Client: My target is serine acetyltransferase from the Vibrio harveyi group: MLRKIRSDWEFNSFSSFITLLIYRLEHFIFLKFKWSIRFFRFFFTLIKRLFGLQSQISYKAVIGERVRLPHKAFGVVISSKARIGNDVTIFHNVTIGVNESKINNEITIGDRCYLSTGAKVISCNLGEDVSVTPNAVVYFDCGPSCIVTMQGIKEND

My starting design is a 92-residue minibinder: MSKDELFDIIESVVKFAAKVLAKQDEDGLSDEEIFEAFKKYFNKHPDKYKKLAIFLLKKAKKGDKAAAGLLLIFKMLNPKGFKKYKEEFLNQ

This is the structural model for those sequences.
């Protein structure tokens, strides 16, 4: 917990750090003190309302070290099913969510993935070093080392 | 104050919060008892309180809404100290 909090401090602006800190504390309570979470959920809800925090990061999600949430994590949604590796960048308005009609609802995001603004990662597993371009919707497994675009074609080199 | 010195203060507060959580799980503390525990912690560590308050005031002056929200909690923890340090900050 403390090593991840230090990396959040080093890699993020203050608002994104506070967003991650709340998540890290909720996650720790969830893992260690299942029945004690009611009190802290009240305070965290009050804090979220007072601070105008506009992200929804599930306390059940698993998030690694050195994660970057640019643009104050604005509009970021991270499902309870999400398992996010290290050195991942998650831009504003990214959704890491589930398609409830699918049998397999697991979501993994490998190390060093780069999720551009507005990207949607839905009920699928990304390998390491995957880049998702702005507003692209990913609903299939991908990686390692691929670029997912809205058009699906990249001709540049 | 360096970014590492500030984080050391944050880390000590997080460690104290973990102790309060362990005591709540063991003894069933009320919301008021938890809030009083944090008041006592910062009364015993006025230098940590001051440094965090000044940092939050600097961030809120720059428009950081999360810092502005945290200042409300800091004011509740020590109203007299907060008023003093806010005046010192504004008179720089």
């Amino acid at each position: 917990m403390l090593r991840k909090i230090r990396s959040d401090w080093e890699f993020n602006s203050f608002s994104s750090f506070i967003t991650l800190l709340i998540y890290r504390l909720e996650h720790f309570i969830f893992l260690k003190f299942k029945w004690s979470i009611r009190f802290f959920r009240f305070f965290f809800t009050l804090i979220k309302r007072l601070f105008g925090l506009q992200s929804q990061i599930s306390y059940k999600a698993v998030i690694g070290e050195r994660v970057r949430l640019p643009h104050k994590a604005f509009g970021v949604v991270i499902s309870s099913k999400a398992r996010i590796g290290n050195d991942v960048t998650i831009f504003h308005n990214v959704t890491i969510g589930v398609n409830e009609s699918k049998i397999n609802n697991e979501i993994t995001i490998g190390d060093r993935c780069y999720l551009s603004t507005g990207a949607k990662v839905i009920s699928c597993n990304l390998g390491e070093d995957v880049s998702v371009t702005p507003n692209a919707v990913v609903y299939f497994d991908c990686g390692p080392s691929c670029i997912v675009t809205m058009q699906g074609i990249k001709e540049n080199d | 104050m360096s970014k590492d010195e500030l984080f050391d203060i944050i880390e000590s507060v997080v460690k104290f919060a973990a102790k309060v959580l362990a005591k709540q799980d063991e003894d069933g503390l009320s919301d008021e008892e938890i809030f009083e525990a944090f008041k006592k912690y910062f009364n015993k560590h006025p230098d940590k309180y001051k440094k965090l308050a000044i940092f939050l005031l600097k961030k809120a002056k720059k428009g950081d809404k999360a810092a502005a929200g945290l200042l409300l909690i800091f004011k509740m923890l020590n109203p007299k100290g907060f008023k003093k340090y806010k005046e010192e900050f504004l008179n720089q």

How does it sit?

Consultant: Every structure and binding outcome here is a prediction, not a measurement. The binder covers a largely hydrophobic, helical surface. Its first helix runs from the target's Trp9 and Arg6, past Leu2, to Phe28, Phe33 and Phe40. Its second meets target Phe39, while the third and fourth gather around target Phe14 and Ile18.

Client: What does D31Y/N78D do?

Consultant: Binder Asp31, in helix 2, rests against target Phe39; binder Asn78, in a loop, has no lasting contact. The mutant ranks far better and becomes the current lead. Tyr31 meets target Phe39 and Phe43 and hydrogen-bonds to the Phe39 backbone. A ring probably suits this aromatic patch better than a carboxylate, though Asp78, still off the interface, may contribute.

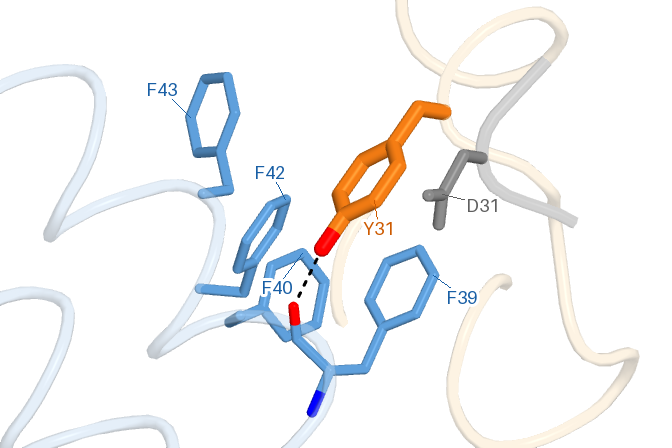
D31Y beside target Phe39 and Phe43, with the old side chain gray, the new one orange and target residues blue. Each close-up shows one of several predicted models, with close polar atoms joined by dashes; only those that persist from model to model count as bonds in the text.

Client: And E11I/L21A?

Consultant: In binder helix 1, Glu11 grazes target Leu2 and Arg6, and Leu21 contacts target Phe28, Ile29, Phe33 and Phe40. This pair greatly underperforms in silico and is dropped. Ile11 reaches target Leu2 and Ile5, but Ala21 gives up Phe28, and binder Asp8 loses its salt bridge to target Arg6. The helix may sit differently.

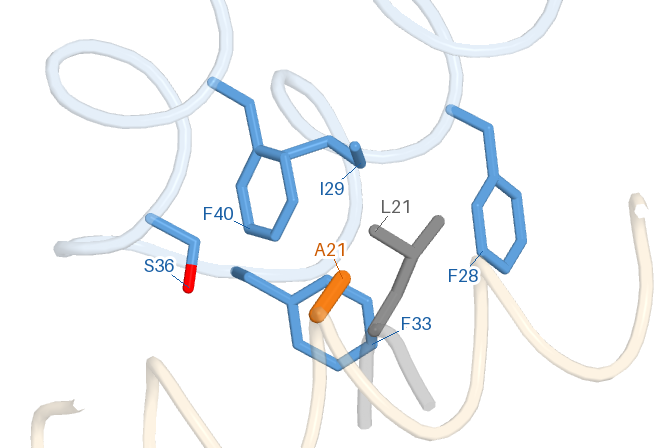
L21A among target Phe28, Ile29, Phe33 and Phe40.

Client: What about Y31F/L70I?

Consultant: Binder Tyr31 holds target Phe39 and Phe43; Leu70, in helix 4, touches target Phe14, Ile18 and Phe51. The pair is predicted to be harmless but no improvement, so the lead stays. Ile70 keeps those partners, and Phe31 contacts target Phe39, Phe42 and Phe43, suggesting the ring matters more than the hydroxyl.

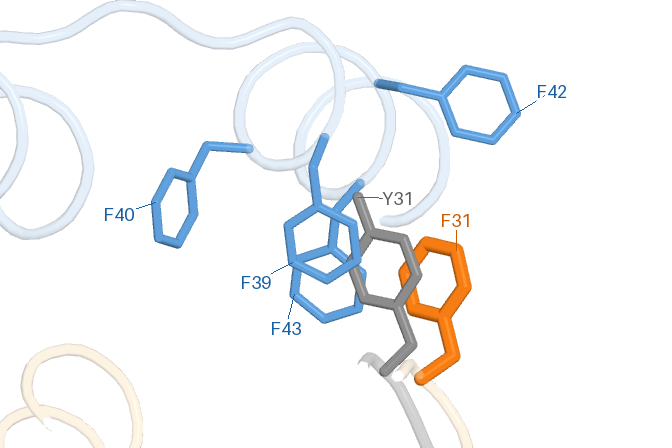
Y31F beside target Phe39, Phe42 and Phe43.

Client: How does I10Y/Y31L fare?

Consultant: Binder Ile10 lies against target Trp9 and Phe17, and Tyr31 against the Phe39 patch. The mutant ranks far worse, with no reliable placement to supply contacts. Crowding at position 10 or losing the ring at 31 could be responsible.

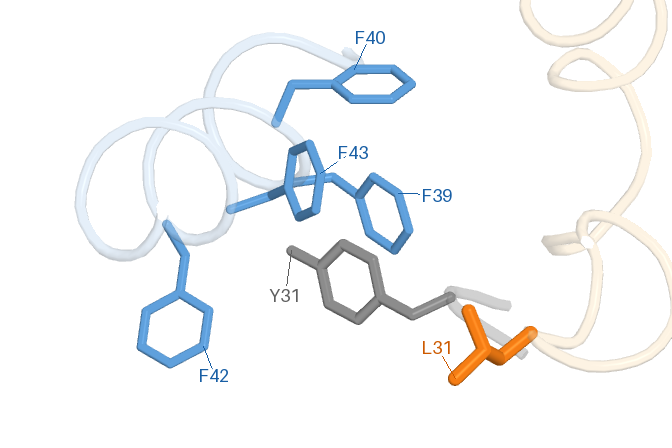
Y31L laid onto the earlier design's pose, near target Phe39 and Phe43.

Client: And D25W/I73L?

Consultant: Binder Asp25 touches target Phe33 and hydrogen-bonds to Ser36; Ile73, in helix 4, meets target Phe51. This mutant is much less likely to bind, by the model. Trp25 keeps both neighbours without the hydrogen bond, and Leu73 adds target Leu50. Losing the polar bond may matter, as may binder Phe55 leaving target Trp9.

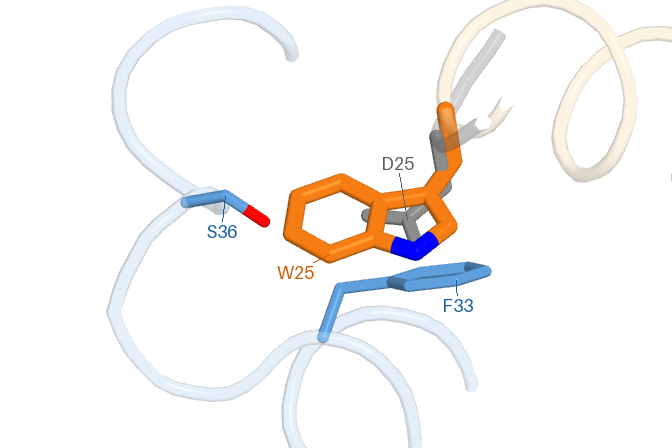
D25W beside target Phe33 and Ser36.

Client: What happens with L21A/A66T?

Consultant: Binder Leu21 sits in the cluster around target Phe33, and Ala66, in helix 4, touches target Ile18 and Phe51. The mutant outperforms the current lead in silico, so both edits carry forward. Thr66 adds target Phe14 and hydrogen-bonds to Ser15 and the Phe51 backbone. Ala21 releases target Phe28, which binder Ala18 picks up. Since L21A also appeared in a losing pair, threonine's added contacts are the likelier explanation, though not isolated.

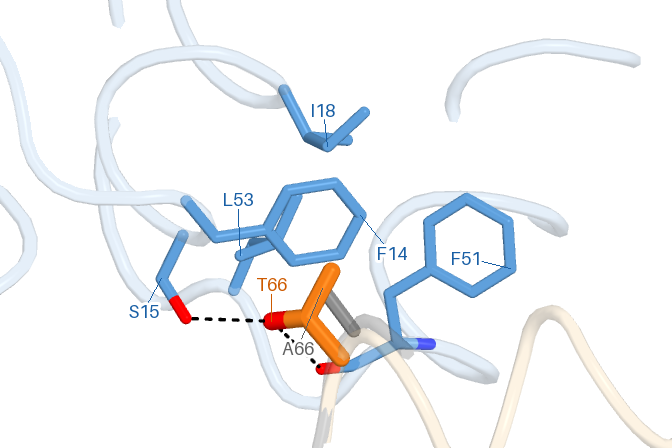
A66T among target Phe14, Ser15, Ile18 and Phe51.

Client: What about A18Q/L70A?

Consultant: Binder Ala18 touches target Phe28, while Leu70 spans target Phe14, Ile18 and Phe51. The pair is predicted to be very harmful, and no dependable pose emerges. Alanine at 70 could leave a hydrophobic gap, but there are no contacts to check.

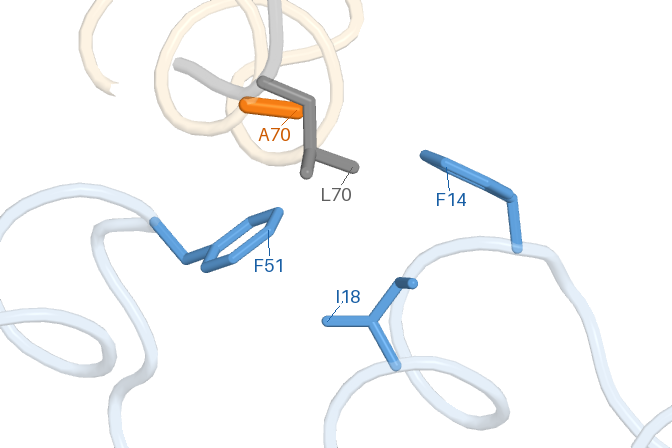
L70A beside target Phe14, Ile18 and Phe51.

Client: And A21F/Y31F?

Consultant: Binder Ala21 meets target Ile29, Phe33 and Phe40; Tyr31 covers target Phe39, Phe42 and Phe43. This ranks far worse. Phe21 gains no partners, Phe31 retains only Phe43, and binder Thr66 loses target Phe51. Y31F was tolerated earlier, so the bulk at 21 may be pushing the surfaces apart.

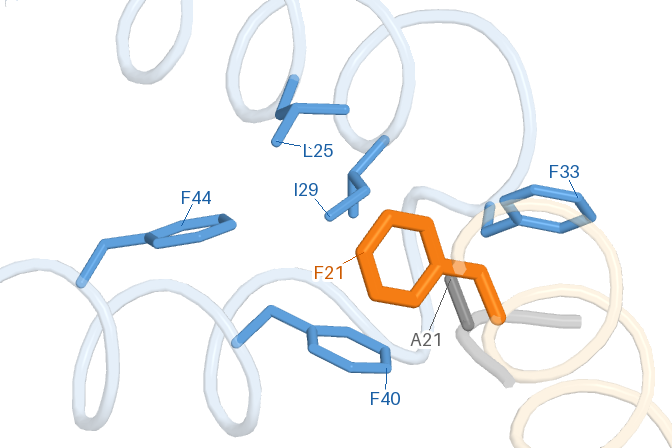
A21F among target Ile29, Phe33 and Phe40.

Client: How about Y31R/A67Q?

Consultant: Binder Tyr31 occupies the Phe39 patch, and Ala67 touches target Phe14. By the model, the mutant is far less likely to bind, and its placement is uncertain. Both edits put long polar side chains against phenylalanines, plausibly a poor match.

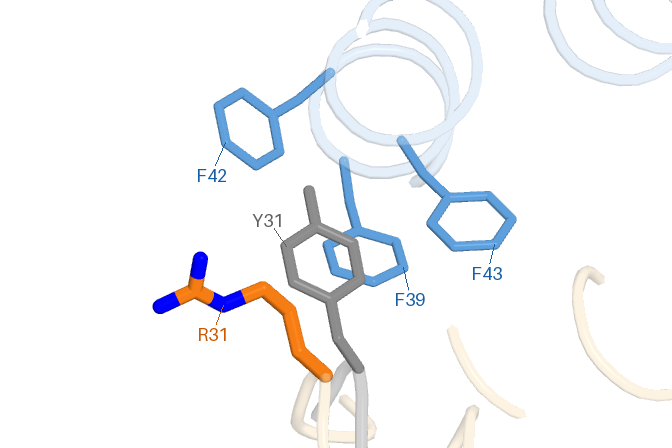
Y31R beside target Phe39, Phe42 and Phe43.

Client: What does E11A/G69A do?

Consultant: Binder Glu11 leans on target Leu2, and Gly69 only skims target Leu50 and Phe51. The pair underperforms badly in silico. Neither alanine holds a contact, and binder Ala18 and Gln24 lose target Phe28 and Phe40, respectively. Shortening residue 11 or adding a methyl at 69 may shift the fit.

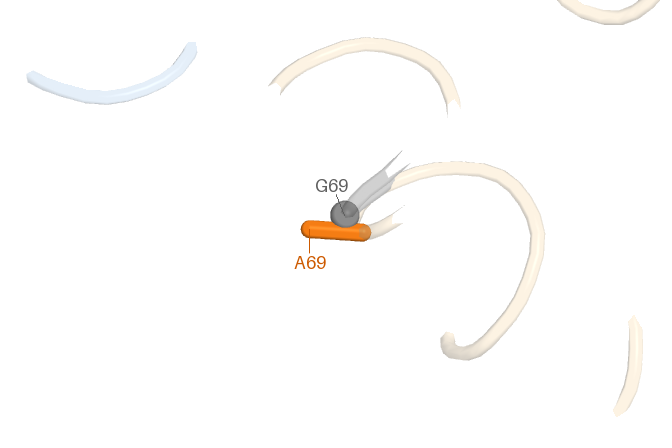
G69A with the old binder laid onto the new pose and no target residue close enough to draw.

Client: And Q24E/D25H?

Consultant: Binder Gln24 contacts target Phe39 and Phe40 and hydrogen-bonds to Ser36. Binder Asp25 touches target Phe33 and bonds to Ser36 and the Trp35 backbone. The mutant ranks far worse. His25 retains Phe33 and a Ser36 bond, but Glu24 moves to target Ile37 and the Phe39 backbone, where binder Tyr31 loses its hydrogen bond. That rearrangement may unsettle the aromatic patch.

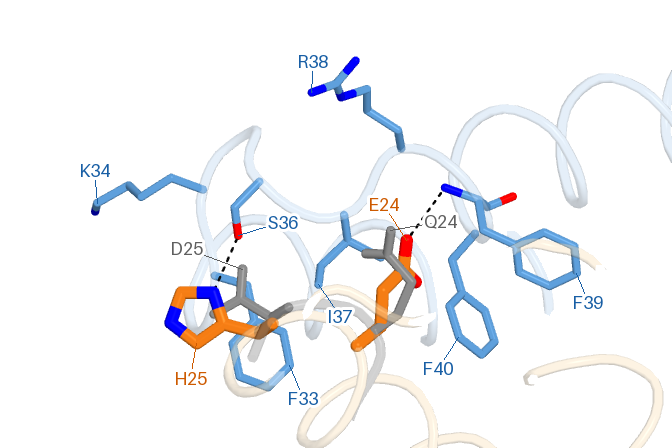
Q24E/D25H near target Phe33, Ser36, Ile37 and Phe39.

Client: What about I10V/D25N?

Consultant: Binder Ile10 touches target Trp9 and Phe17; Asp25 has its network around target Ser36. These edits are predicted to be harmful. Val10 loses Trp9, while Asn25 keeps Phe33 and a Ser36 bond but drops the backbone bonds. Valine may be too short, though binder Asp8 also loses its salt bridge to target Arg6.

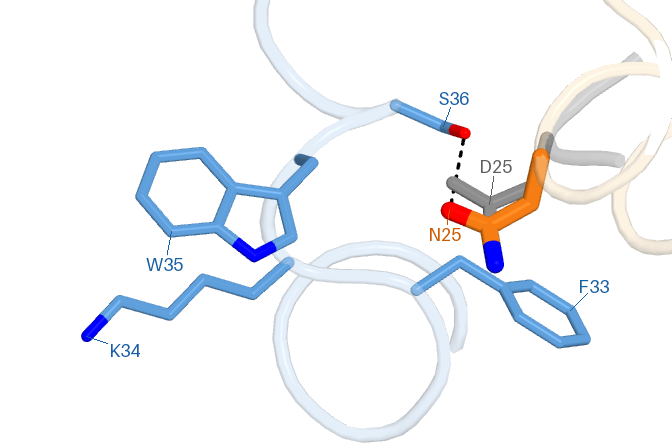
D25N beside target Phe33, Trp35 and Ser36.

Client: How does D25L/K59E compare?

Consultant: Binder Asp25 bonds to target Trp35 and Ser36, while Lys59, in helix 3, brushes target Phe14. The mutant ranks worse. Leu25 lies against target Phe33 and Trp35 without hydrogen bonds, and Glu59 remains peripheral. Losing the polar link to Ser36 is a plausible cause.

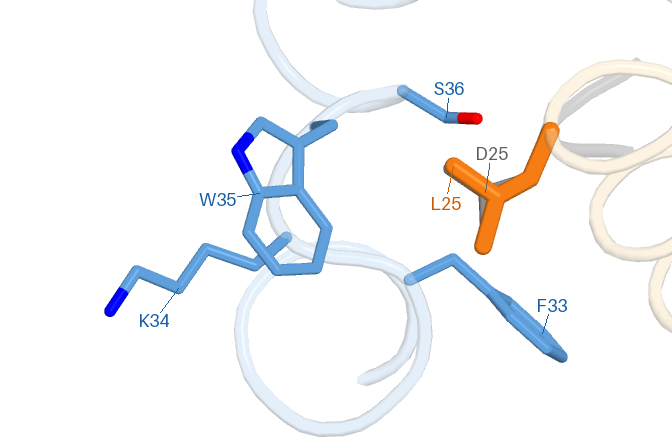
D25L beside target Phe33, Trp35 and Ser36.

Client: And D4F/A18P?

Consultant: Binder Asp4 hardly reaches target Arg6, and Ala18 rests on target Phe28. The pair is predicted to be very harmful, leaving no trustworthy pose. Proline lacks the backbone hydrogen a helix needs and may distort helix 1, although D4F could contribute.

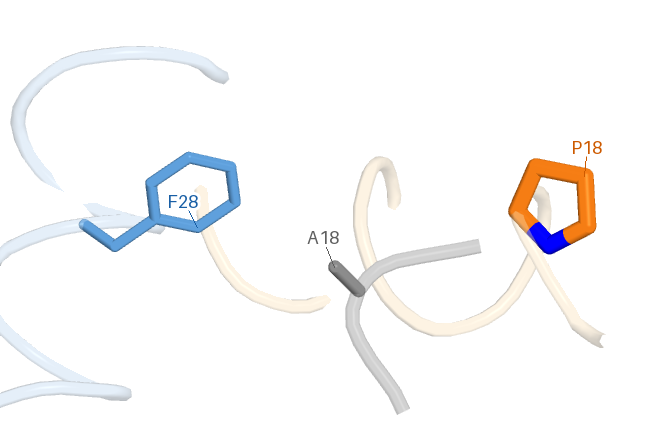
A18P laid onto the earlier design's pose, beside target Phe28.

Client: What about A18Q/D25H?

Consultant: Binder Ala18 meets target Phe28, and Asp25 meets target Phe33, Trp35 and Ser36. The mutant ranks better and becomes the current lead. Gln18 keeps Phe28 and reaches target Met1; His25 keeps Phe33 and a Ser36 hydrogen bond. Glutamine's reach may help, and aspartate's backbone bonds seem dispensable. Both edits appeared in losing pairs, which casts suspicion on their partners there, L70A and Q24E.

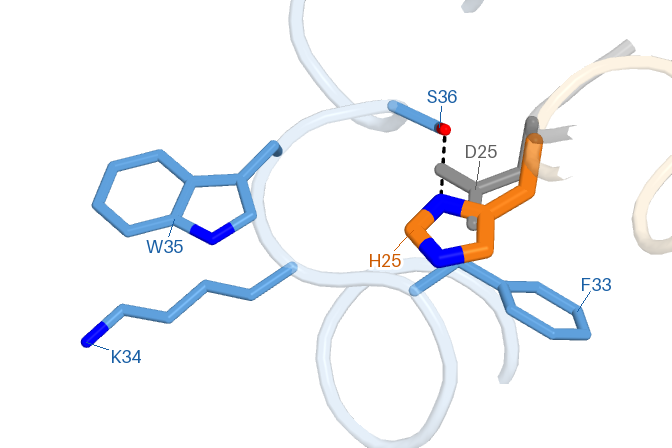
D25H beside target Phe33, Trp35 and Ser36.

Client: Which design is best overall?

Consultant: The one carrying A18Q/L21A/D25H/D31Y/A66T/N78D, which ranks far better than the start and has a confidently predicted interface: MSKDELFDIIESVVKFAQKVAAKQHEDGLSYEEIFEAFKKYFNKHPDKYKKLAIFLLKKAKKGDKTAAGLLLIFKMLDPKGFKKYKEEFLNQ

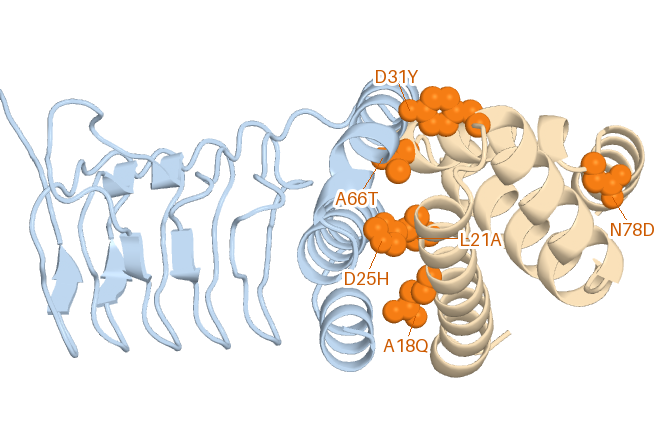
The final complex, with the target pale blue, the binder pale orange and side chains that differ from the start as orange spheres.

Client: What does this target want from a binder?

Consultant: The predictions favor broad hydrophobic coverage with well-placed hydrogen bonds. On the binder, that means an aromatic ring at 31 for the target's Phe39 patch, Phe7 and Ile10 against target Trp9, and leucine or isoleucine at 70 for target Phe14, Ile18 and Phe51. They also favor side chains that both pack and bond: Thr66 at target Ser15, and Gln24 and His25 at target Ser36. In that setting, a small residue suits position 21 and glutamine suits 18.

Because the edits came in pairs, individual blame is tentative. Still, the predictions argue against losing the ring at 31, resizing Ile10, replacing Glu11, shrinking Leu70, or introducing phenylalanine at 21, an acid at 24, a hydrophobic residue at 25 or proline within helix 1.